# Editing a nanobody against a Streptomyces NIPSNAP domain-containing protein

The target, a NIPSNAP domain-containing protein from unclassified Streptomyces: MITCHLRYEIDPRQVSAFEEYVTGWIPIVNRLGGTHHGCFLPSEGANDIAYALFSFPSLAAYESYREAIRRDAEARGLWQLSEQTGCIRRFDRTFLRPVTGVTGARATA

The starting nanobody, numbered sequentially like the target: EVQLVESGGGVVQPGGSLRLSCVASRIDFSRSSMAWYRQTPGNQRDWLATIGARGYTYYADSVKGRFTVSRDNAKNTVYLQMNSLRPEDTALYYCRDNYDQYWGQGTLVTVSS

In silico complex, binder last:
Amino acid sequence: MITCHLRYEIDPRQVSAFEEYVTGWIPIVNRLGGTHHGCFLPSEGANDIAYALFSFPSLAAYESYREAIRRDAEARGLWQLSEQTGCIRRFDRTFLRPVTGVTGARATA
Amino acid sequence: EVQLVESGGGVVQPGGSLRLSCVASRIDFSRSSMAWYRQTPGNQRDWLATIGARGYTYYADSVKGRFTVSRDNAKNTVYLQMNSLRPEDTALYYCRDNYDQYWGQGTLVTVSS
């Protein structure tokens, strides 16, 4: 099991567009072999930092996911939304080993 | 608990139009992004269109210009206006809540000459 942590630097004038973008990935990740853990928008503090978390069984499963989204029409629609609005300024992707059984776990799909 | 109910499907001639509706209950509809999909037998569900909580819309290339998604938050309803229908548009049509991942039961659209 491997967890992808996405840290986004966003345009604070485009938080609504970013919300559509980042939540649009939830069904895509879930149907392509992943488990989406949620999206986190700016609240208190910095007004331009957001996060998303999702997991795959392995890096090999993640690579298959990356190949699949290249041909996915819904993913293309999201990329077009991000390009048209400029909501994402940059992002960092980090792969982590999850610790299972911790408090606060939610029902999985 | 959460229910998405599609309606408005039926039989129509090529070039015709239909308007599908999806009524949502027990979700925070005003904060939900809603999407339409369709499925033919033996195939995966194909994404068609999405309308965000704030009104952003985007479409699959196969339906852009022919289909329009819209929403009425007062009625907890998302719509799909389908124009210039073709036989290949024949499918079971589903709405989905993208935030909480709920599906409706589908409504059948048949386009036959």
């Amino acid at each position: 099991m491997i967890t992808c942590h996405l840290r986004y630097e966003i345009d604070p004038r485009q938080v609504s567009a970013f919300e559509e973008y980042v939540t649009g990935w939830i069904p895509i990740v879930n149907r392509l072999g992943g488990t989406h853990h949620g999206c986190f928008l700016p609240s208190e503090g910095a007004n331009d930092i957001a996060y998303a978390l999702f997991s795959f069984p392995s890096l090999a499963a993640y690579e298959s996911y990356r190949e699949a989204i290249r041909r996915d029409a819904e993913a293309r629609g999201l990329w077009q939304l991000s390009e048209q609005t400029g909501c994402i300024r940059r992002f960092d992707r980090t792969f982590l080993r999850p610790v299972t059984g911790v408090t606060g776990a939610r029902a999985t799909a | 608990e959460v229910q998405l109910v599609e309606s408005g499907g039926g039989v129509v001639q090529p070039g015709g139009s239909l308007r599908l509706s999806c009524v949502a209950s027990r979700i925070d509809f005003s904060r939900s992004s809603m999407a339409w999909y369709r499925q033919t037998p033996g195939n995966q569900r194909d994404w068609l269109a999405t309308i965000g909580a704030r009104g952003y819309t985007y479409y699959a290339d196969s339906v852009k210009g022919r289909f329009t998604v819209s929403r009425d938050n007062a009625k907890n309803t998302v719509y799909l206006q389908m124009n210039s229908l073709r036989p290949e548009d024949t499918a079971l049509y589903y709405c989905r809540d993208n935030y909480d991942q709920y599906w409706g039961q589908g409504t059948l659209v048949t386009v036959s000459s």

All structures and outcomes here come from computational prediction, not from laboratory measurement.

## Trial 1

In the binder's CDR2, Arg54 rests against target Ser16, and Tyr56 against target Ala17 and Leu81. For predicted binding, is Arg54Ala with Tyr56His an upgrade or a downgrade from the starting baseline?

A large downgrade. The variant cannot be placed reliably on the target. Both side chains shrink, which may remove needed packing.

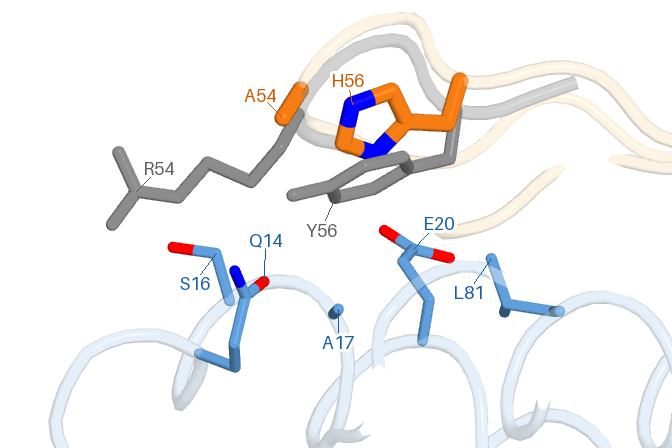
Tyr56His and Arg54Ala overlaid on the baseline pose near target Ser16, Ala17 and Leu81, with old side chains gray, new ones orange and target residues blue. Here and below, any dashes link polar atoms that lie close in one sampled model; a bond that most other predictions lack is treated as absent in the text.

## Trial 2

Binder Ser33 in CDR1 hydrogen-bonds to target Glu20, while Tyr58 in CDR2 covers target Gly77, Leu78 and Leu81. Would you expect Ser33Thr with Tyr58Thr to loosen the binder's hold?

Yes, the predicted hold loosens greatly, and no dependable complex emerges. Threonine is probably too short to cover the ring's nonpolar patch, though the added methyl at 33 could also matter.

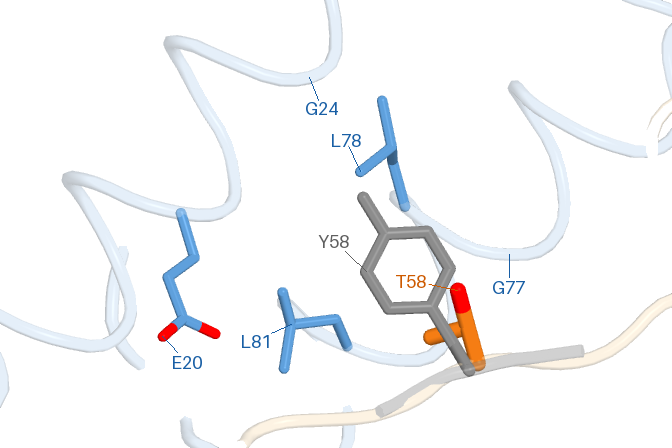
Tyr58Thr beside target Gly77, Leu78 and Leu81.

## Trial 3

Binder Tyr56 contacts target Ala17 and Leu81. Gln101 in CDR3 lies against target Ile26 and Pro27 and hydrogen-bonds to target Asn30. Which direction does binding move with Tyr56Val and Gln101Ile?

Sharply downward, in the prediction. The binding geometry becomes uncertain, perhaps because valine lacks the ring's reach and isoleucine's side chain cannot hydrogen-bond.

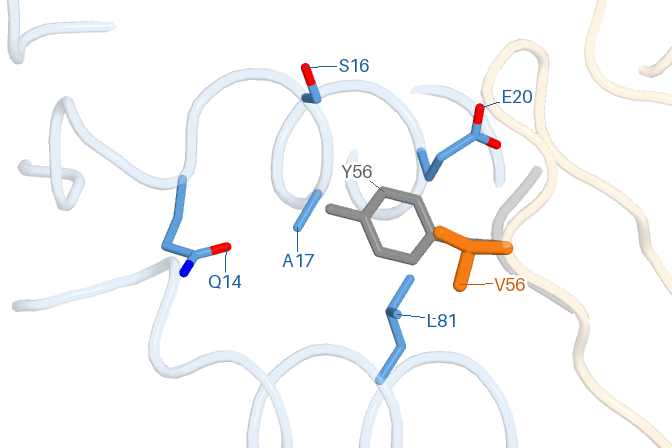
Tyr56Val overlaid on the baseline pose near target Ala17 and Leu81.

## Trial 4

Binder Tyr56 and Tyr58 both lean on target Leu81. Which better describes the variant with Tyr56Lys and Tyr58Glu: a stronger binder than the baseline, or a weaker one?

A much weaker one, as modelled, with no trustworthy placement. Charged groups are costly to bury and likely suit this leucine-rich surface poorly.

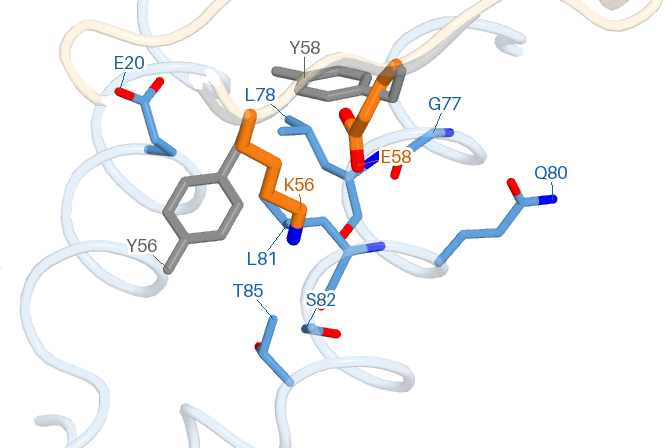
Tyr56Lys and Tyr58Glu overlaid on the baseline pose near target Glu20, Leu78 and Leu81.

## Trial 5

In CDR3, Asn98 grazes target Thr23, Pro27 and Glu74, and Tyr99 sits against target Thr23. Any binding penalty from Asn98Thr with Tyr99Leu?

None; it's a large predicted bonus, and this pair enters the baseline. Binder Thr98 brushes target Pro27, and Leu99 meets target Ile26. Elsewhere, binder Arg54 gains a salt bridge to target Glu19, and framework Asp61 and Lys64 hydrogen-bond to target Gln80, while framework Tyr37 loses its bond to target Glu74. The gain may therefore come from the whole binder settling differently.

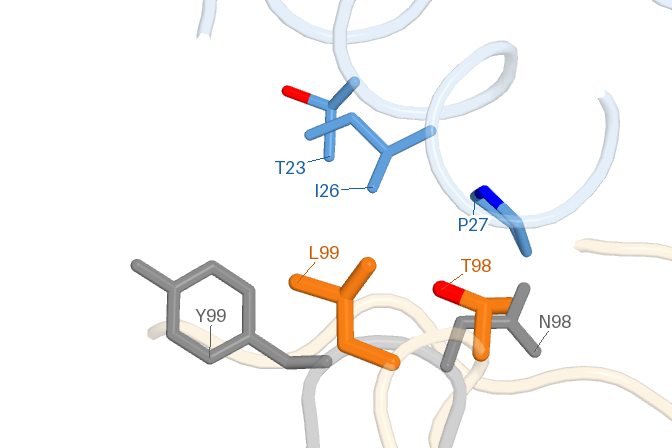
Tyr99Leu and Asn98Thr near target Thr23, Ile26 and Pro27, with the old binder overlaid on the new pose.

## Trial 6

In CDR2, Thr50 skims target Glu74, and Tyr56 now nestles among target Ser16, Ala17, Glu20, Leu81 and Thr85. What do Thr50Phe and Tyr56Gly do to binding?

They severely impair predicted binding, leaving no credible arrangement. Glycine removes a ring that spans two helical stretches of the target, and phenylalanine may crowd position 50.

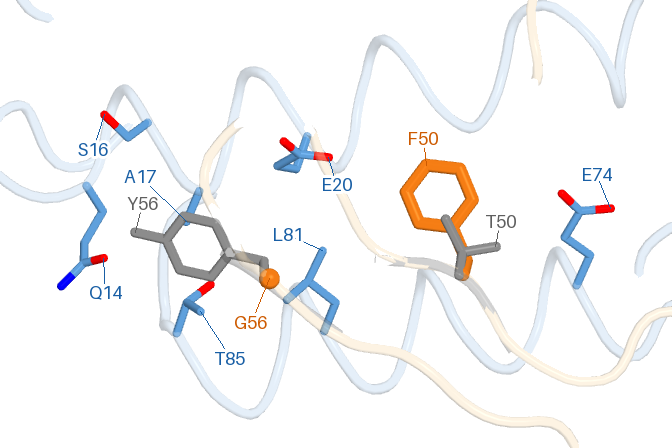
Tyr56Gly and Thr50Phe overlaid on the baseline pose near target Ala17, Glu74 and Leu81.

## Trial 7

Gly52 in CDR2 lightly contacts target Glu20, against which binder Tyr56 also rests. Is Gly52Asp with Tyr56Arg an upgrade or a downgrade?

A steep predicted downgrade, without a reliable pose. Aspartate may repel target Glu20, and arginine may fit the tyrosine's partly nonpolar site badly.

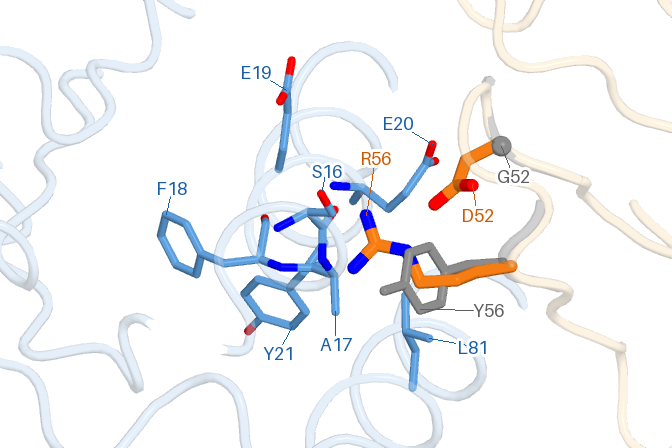
Tyr56Arg and Gly52Asp overlaid on the baseline pose near target Ala17, Glu20 and Leu81.

## Trial 8

Binder Ser33 hydrogen-bonds to target Glu20, which Ala53 in CDR2 only just reaches. Would you expect Ser33Trp with Ala53Val to loosen the hold?

Yes, the modelled hold loosens markedly, and the binder's position is unresolved. Tryptophan may be too large here, or branched valine may disturb the loop's backbone.

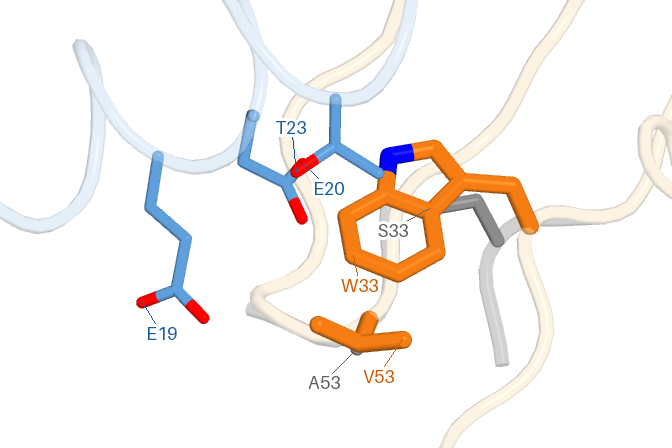
Ser33Trp and Ala53Val beside target Glu19, Glu20 and Thr23.

## Trial 9

Binder Tyr56 bridges target Ala17 and Leu81, and Tyr58 covers target Gly77, Leu78 and Leu81. Which direction does binding move with Tyr56Trp and Tyr58Glu?

Predicted binding moves far downward, with no convincing complex. Keeping an aromatic residue at 56 is not enough: the larger ring may not fit, or the charge at 58 may be too costly.

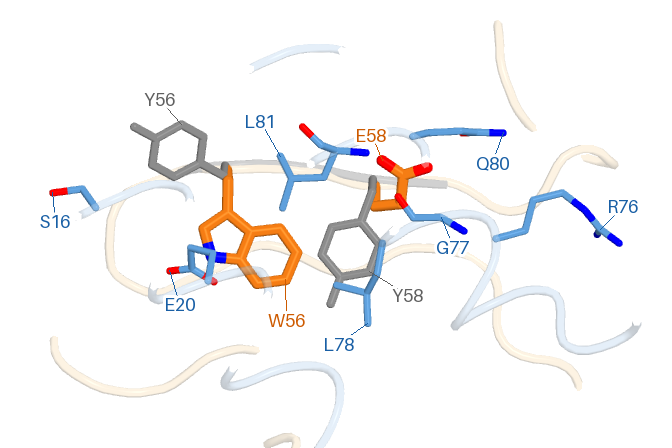
Tyr56Trp and Tyr58Glu overlaid on the baseline pose near target Glu20, Gly77 and Leu81.

## Trial 10

Binder Tyr56 fills its site between target Glu20 and Leu81, while its neighbor Thr57 merely brushes that leucine. Do Tyr56Ser and Thr57Tyr make a stronger binder or a weaker one?

A far weaker one, by prediction. Binder Ser56 scarcely reaches target Glu20 and Leu81, Tyr57 finds no lasting contact, and Asp61 loses its bond to target Gln80. A tyrosine one position along apparently cannot stand in for the original.

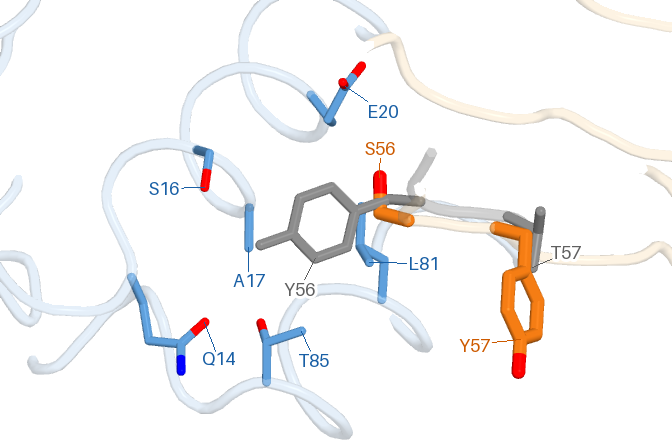
Tyr56Ser and Thr57Tyr beside target Glu20, Leu81 and Thr85.

## Trial 11

Binder Thr57 grazes target Leu81, and binder Gln101 no longer has a persistent partner on the target. Any binding penalty from Thr57Ser with Gln101Asp?

None; it's a predicted bonus, and both edits are carried forward. Their own contacts are unchanged and do not explain it. Elsewhere, the backbones of binder Gly52 and Tyr56 gain hydrogen bonds to target Glu20 as binder Ser33 loses its own, and binder Leu99 picks up target Thr23, suggesting an indirect effect.

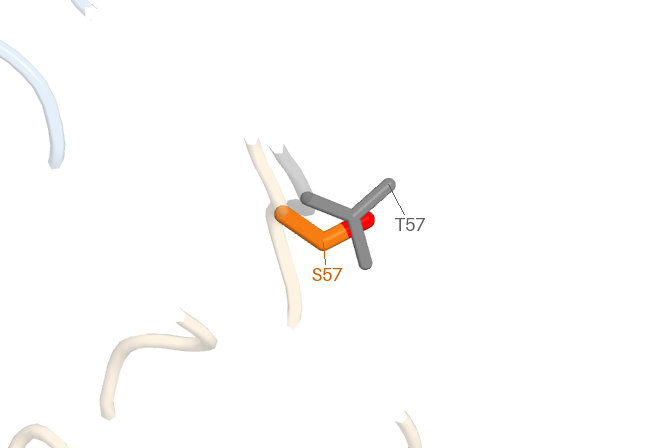
Thr57Ser, with no target residue near enough to draw.

## Trial 12

Binder Tyr56 and Tyr58 together cover the patch around target Ala17, Leu78 and Leu81. What do Tyr56Asn and Tyr58His do to binding?

They badly impair computed binding, and no clear docking arrangement remains. Smaller, more polar side chains probably cover this hydrophobic surface poorly.

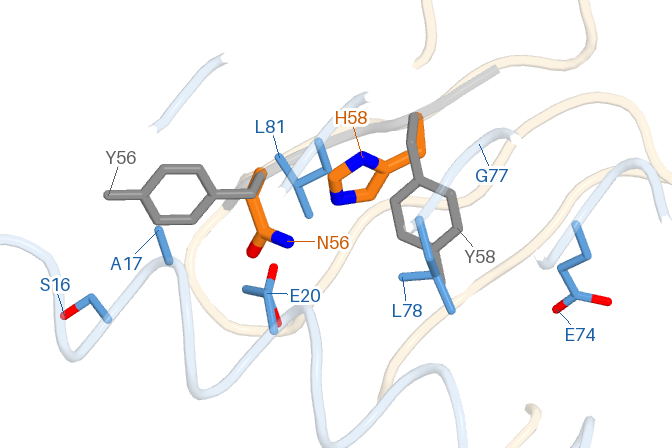
Tyr56Asn and Tyr58His overlaid on the baseline pose near target Ala17, Leu78 and Leu81.

## Trial 13

Binder Ser33 now lacks a stable contact. Binder Arg54 hydrogen-bonds to target Ser16 and lies along target Glu19 and Glu20, with a salt bridge to the first and a backbone bond to the second. Is Ser33Phe with Arg54Lys an upgrade or a downgrade?

A predicted upgrade, which becomes the baseline. Binder Phe33 lies across target Glu20, Thr23 and Gly24. Lys54 keeps the glutamate interactions and touches target Ser16 without the hydrogen bond. Binder Leu99 adds target Pro27, while Gly52 loses its bond to target Glu20. The ring plausibly fills the space a glycine leaves on the target helix, though neither edit is tested alone.

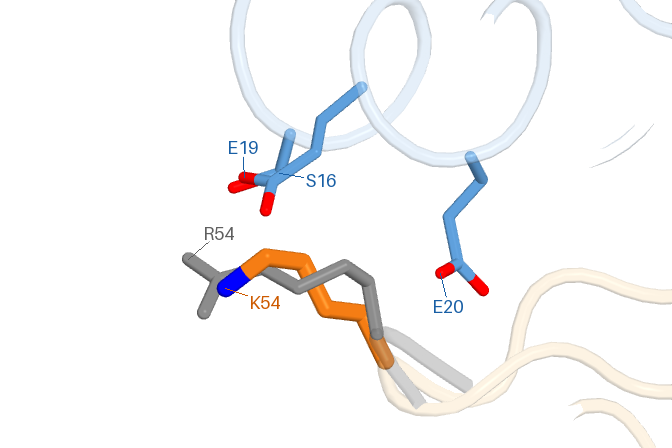
Arg54Lys beside target Ser16, Glu19 and Glu20.

## Trial 14

Binder Phe33 covers target Glu20, Thr23 and Gly24, and Gly52 skims target Glu20. Would you expect Phe33Asn with Gly52Asn to loosen the hold?

Yes, the predicted hold loosens drastically, and the pose is uncertain. Losing the ring likely costs packing, and a side chain at 52 may crowd the target's glutamate.

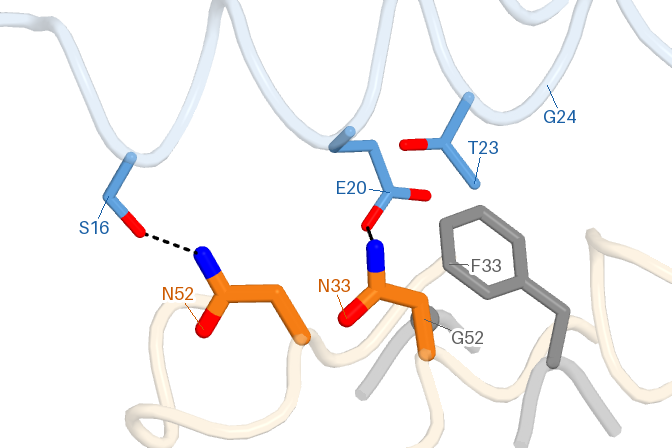
Phe33Asn and Gly52Asn beside target Glu20, Thr23 and Gly24.

## Trial 15

Binder Tyr56 sits among target Ser16, Ala17, Glu20, Leu81 and Thr85, while Thr98 brushes target Pro27. Which direction does binding move with Tyr56Asp and Thr98Ser?

Steeply downward, as computed. The binder adopts a different pose, with Asp56 grazing target Arg76 and Ser98 hydrogen-bonding to target Glu83. An acid beside target Glu20 may make the original arrangement unfavorable.

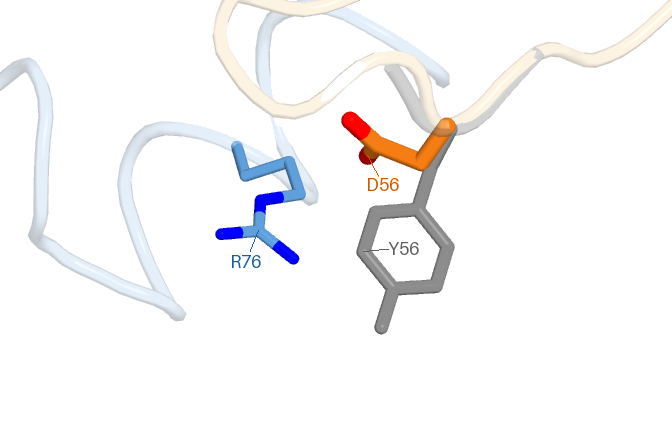
Tyr56Asp near target Arg76, with the old binder overlaid on the new pose.

## Trial 16

Binder Lys54 forms a salt bridge with target Glu19, and Tyr58 rests on target Gly77, Leu78 and Leu81. Which better describes Lys54His with Tyr58Leu: stronger than the baseline, or weaker?

Much weaker in predicted binding. Leu58 touches the same residues, but His54 offers target Glu19 a hydrogen bond in place of the salt bridge. Binder Tyr37 regains its bond to target Glu74, and Asp61 loses its bond to target Gln80. Lost charge pairing or a smaller packing surface could be responsible.

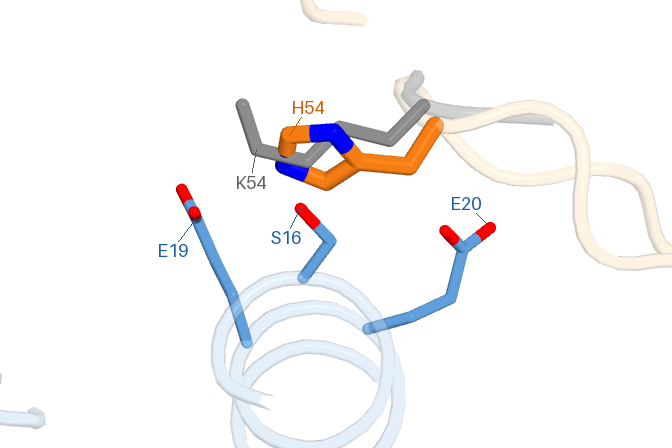
Lys54His beside target Ser16, Glu19 and Glu20.

## Trial 17

Binder Phe33 and Tyr56 both contact target Glu20, extending to target Gly24 and Thr85 respectively. Any binding penalty from Phe33Tyr with Tyr56Ile?

Yes, a predicted penalty, though milder than the earlier ones. Tyr33 misses target Gly24. Ile56 keeps most of the packing but loses target Thr85 and the backbone bond to target Glu20. Binder Ala53 also loses its bond to that glutamate, and Lys54 packs less, although Gly52 regains its bond and Leu99 reaches target Ile26. Hydrophobic isoleucine may partly substitute for the ring.

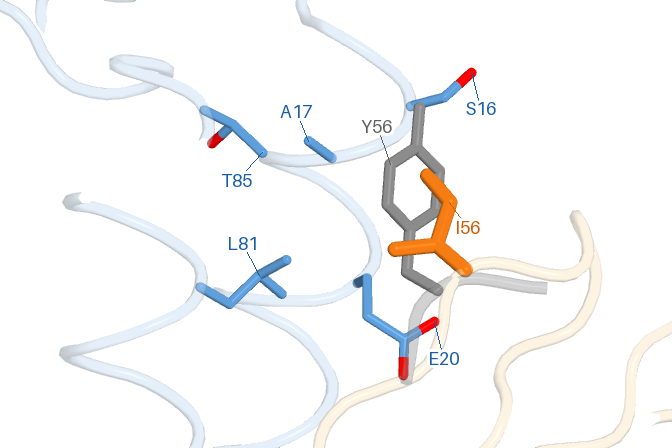
Tyr56Ile beside target Ser16, Ala17, Glu20, Leu81 and Thr85.

## Trial 18

In CDR2, the Ala53 backbone hydrogen-bonds to target Glu20, and Tyr59 lightly touches target Gly77 and Gln80. What do Ala53Phe and Tyr59Asp do to binding?

They leave predicted binding about unchanged, so neither is kept. Phe53 retains the backbone bond and adds packing against target Glu19 and Thr23, while binder Asp59 stays peripheral. Binder Arg31 gains a salt bridge to target Glu19, and Gly52 a backbone bond to target Glu20. Extra contacts evidently do not guarantee a gain.

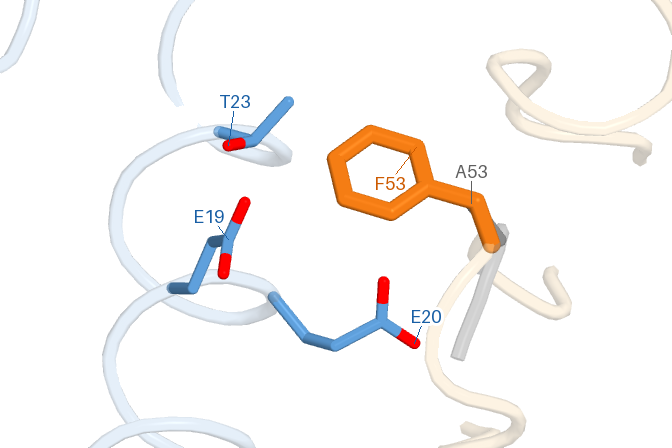
Ala53Phe beside target Glu19, Glu20 and Thr23.

## Trial 19

Binder Phe33 spans target Glu20, Thr23 and Gly24, and Thr98 just reaches target Pro27. Is Phe33His with Thr98Trp an upgrade or a downgrade?

A large predicted downgrade. His33 hydrogen-bonds to target Thr23 but leaves target Gly24. Trp98 meets target Ile26 and Pro27, yet binder Leu99 loses target Thr23 and Pro27. At target Glu20, binder Gly52 gains a backbone bond and Lys54 loses packing. Tryptophan may displace its neighbor, and histidine may cover the helix less well.

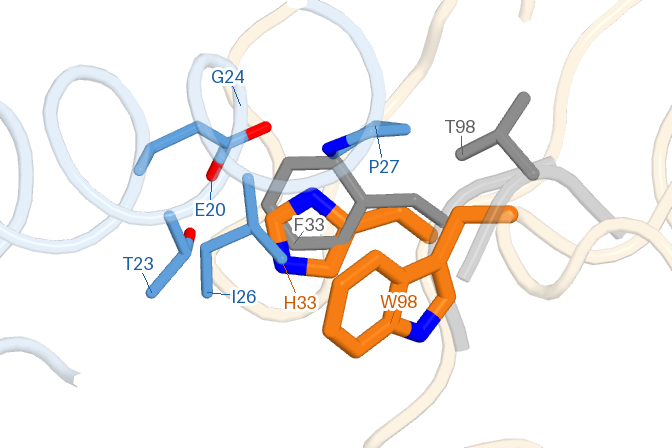
Phe33His and Thr98Trp beside target Thr23, Gly24, Ile26 and Pro27.

## What this target wants from a binder

The best design comes from trial 13 and carries Ser33Phe, Arg54Lys, Thr57Ser, Asn98Thr, Tyr99Leu and Gln101Asp. It is predicted to bind far better than the start.

Its sequence: EVQLVESGGGVVQPGGSLRLSCVASRIDFSRSFMAWYRQTPGNQRDWLATIGAKGYSYYADSVKGRFTVSRDNAKNTVYLQMNSLRPEDTALYYCRDTLDDYWGQGTLVTVSS

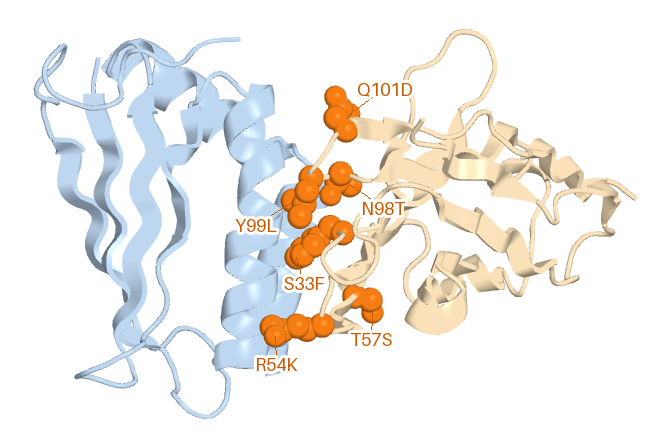
The final complex, with the target pale blue, the binder pale orange and side chains that differ from the start as orange spheres.

Because every edit comes paired, preferences at single positions are inferences. The predictions favor tyrosines at binder positions 56 and 58, covering the helical surface around target Ala17, Gly77, Leu78 and Leu81. They also favor phenylalanine at binder 33 over target Gly24, and leucine at 99, beside a small residue at 98, against target Thr23 and Pro27.

Around this packing, they favor a positive side chain at binder 54 for target Glu19, and a CDR2 whose backbone at 53 through 56 hydrogen-bonds to target Glu20. The framework contributes too: Trp47 rests on target Ala73 and Glu74, Asp61 pairs with target Arg76, and both Asp61 and Lys64 hydrogen-bond to target Gln80.

The predictions argue against shrinking or charging either tyrosine, replacing binder Gly52 with aspartate or asparagine, or making position 33 more polar.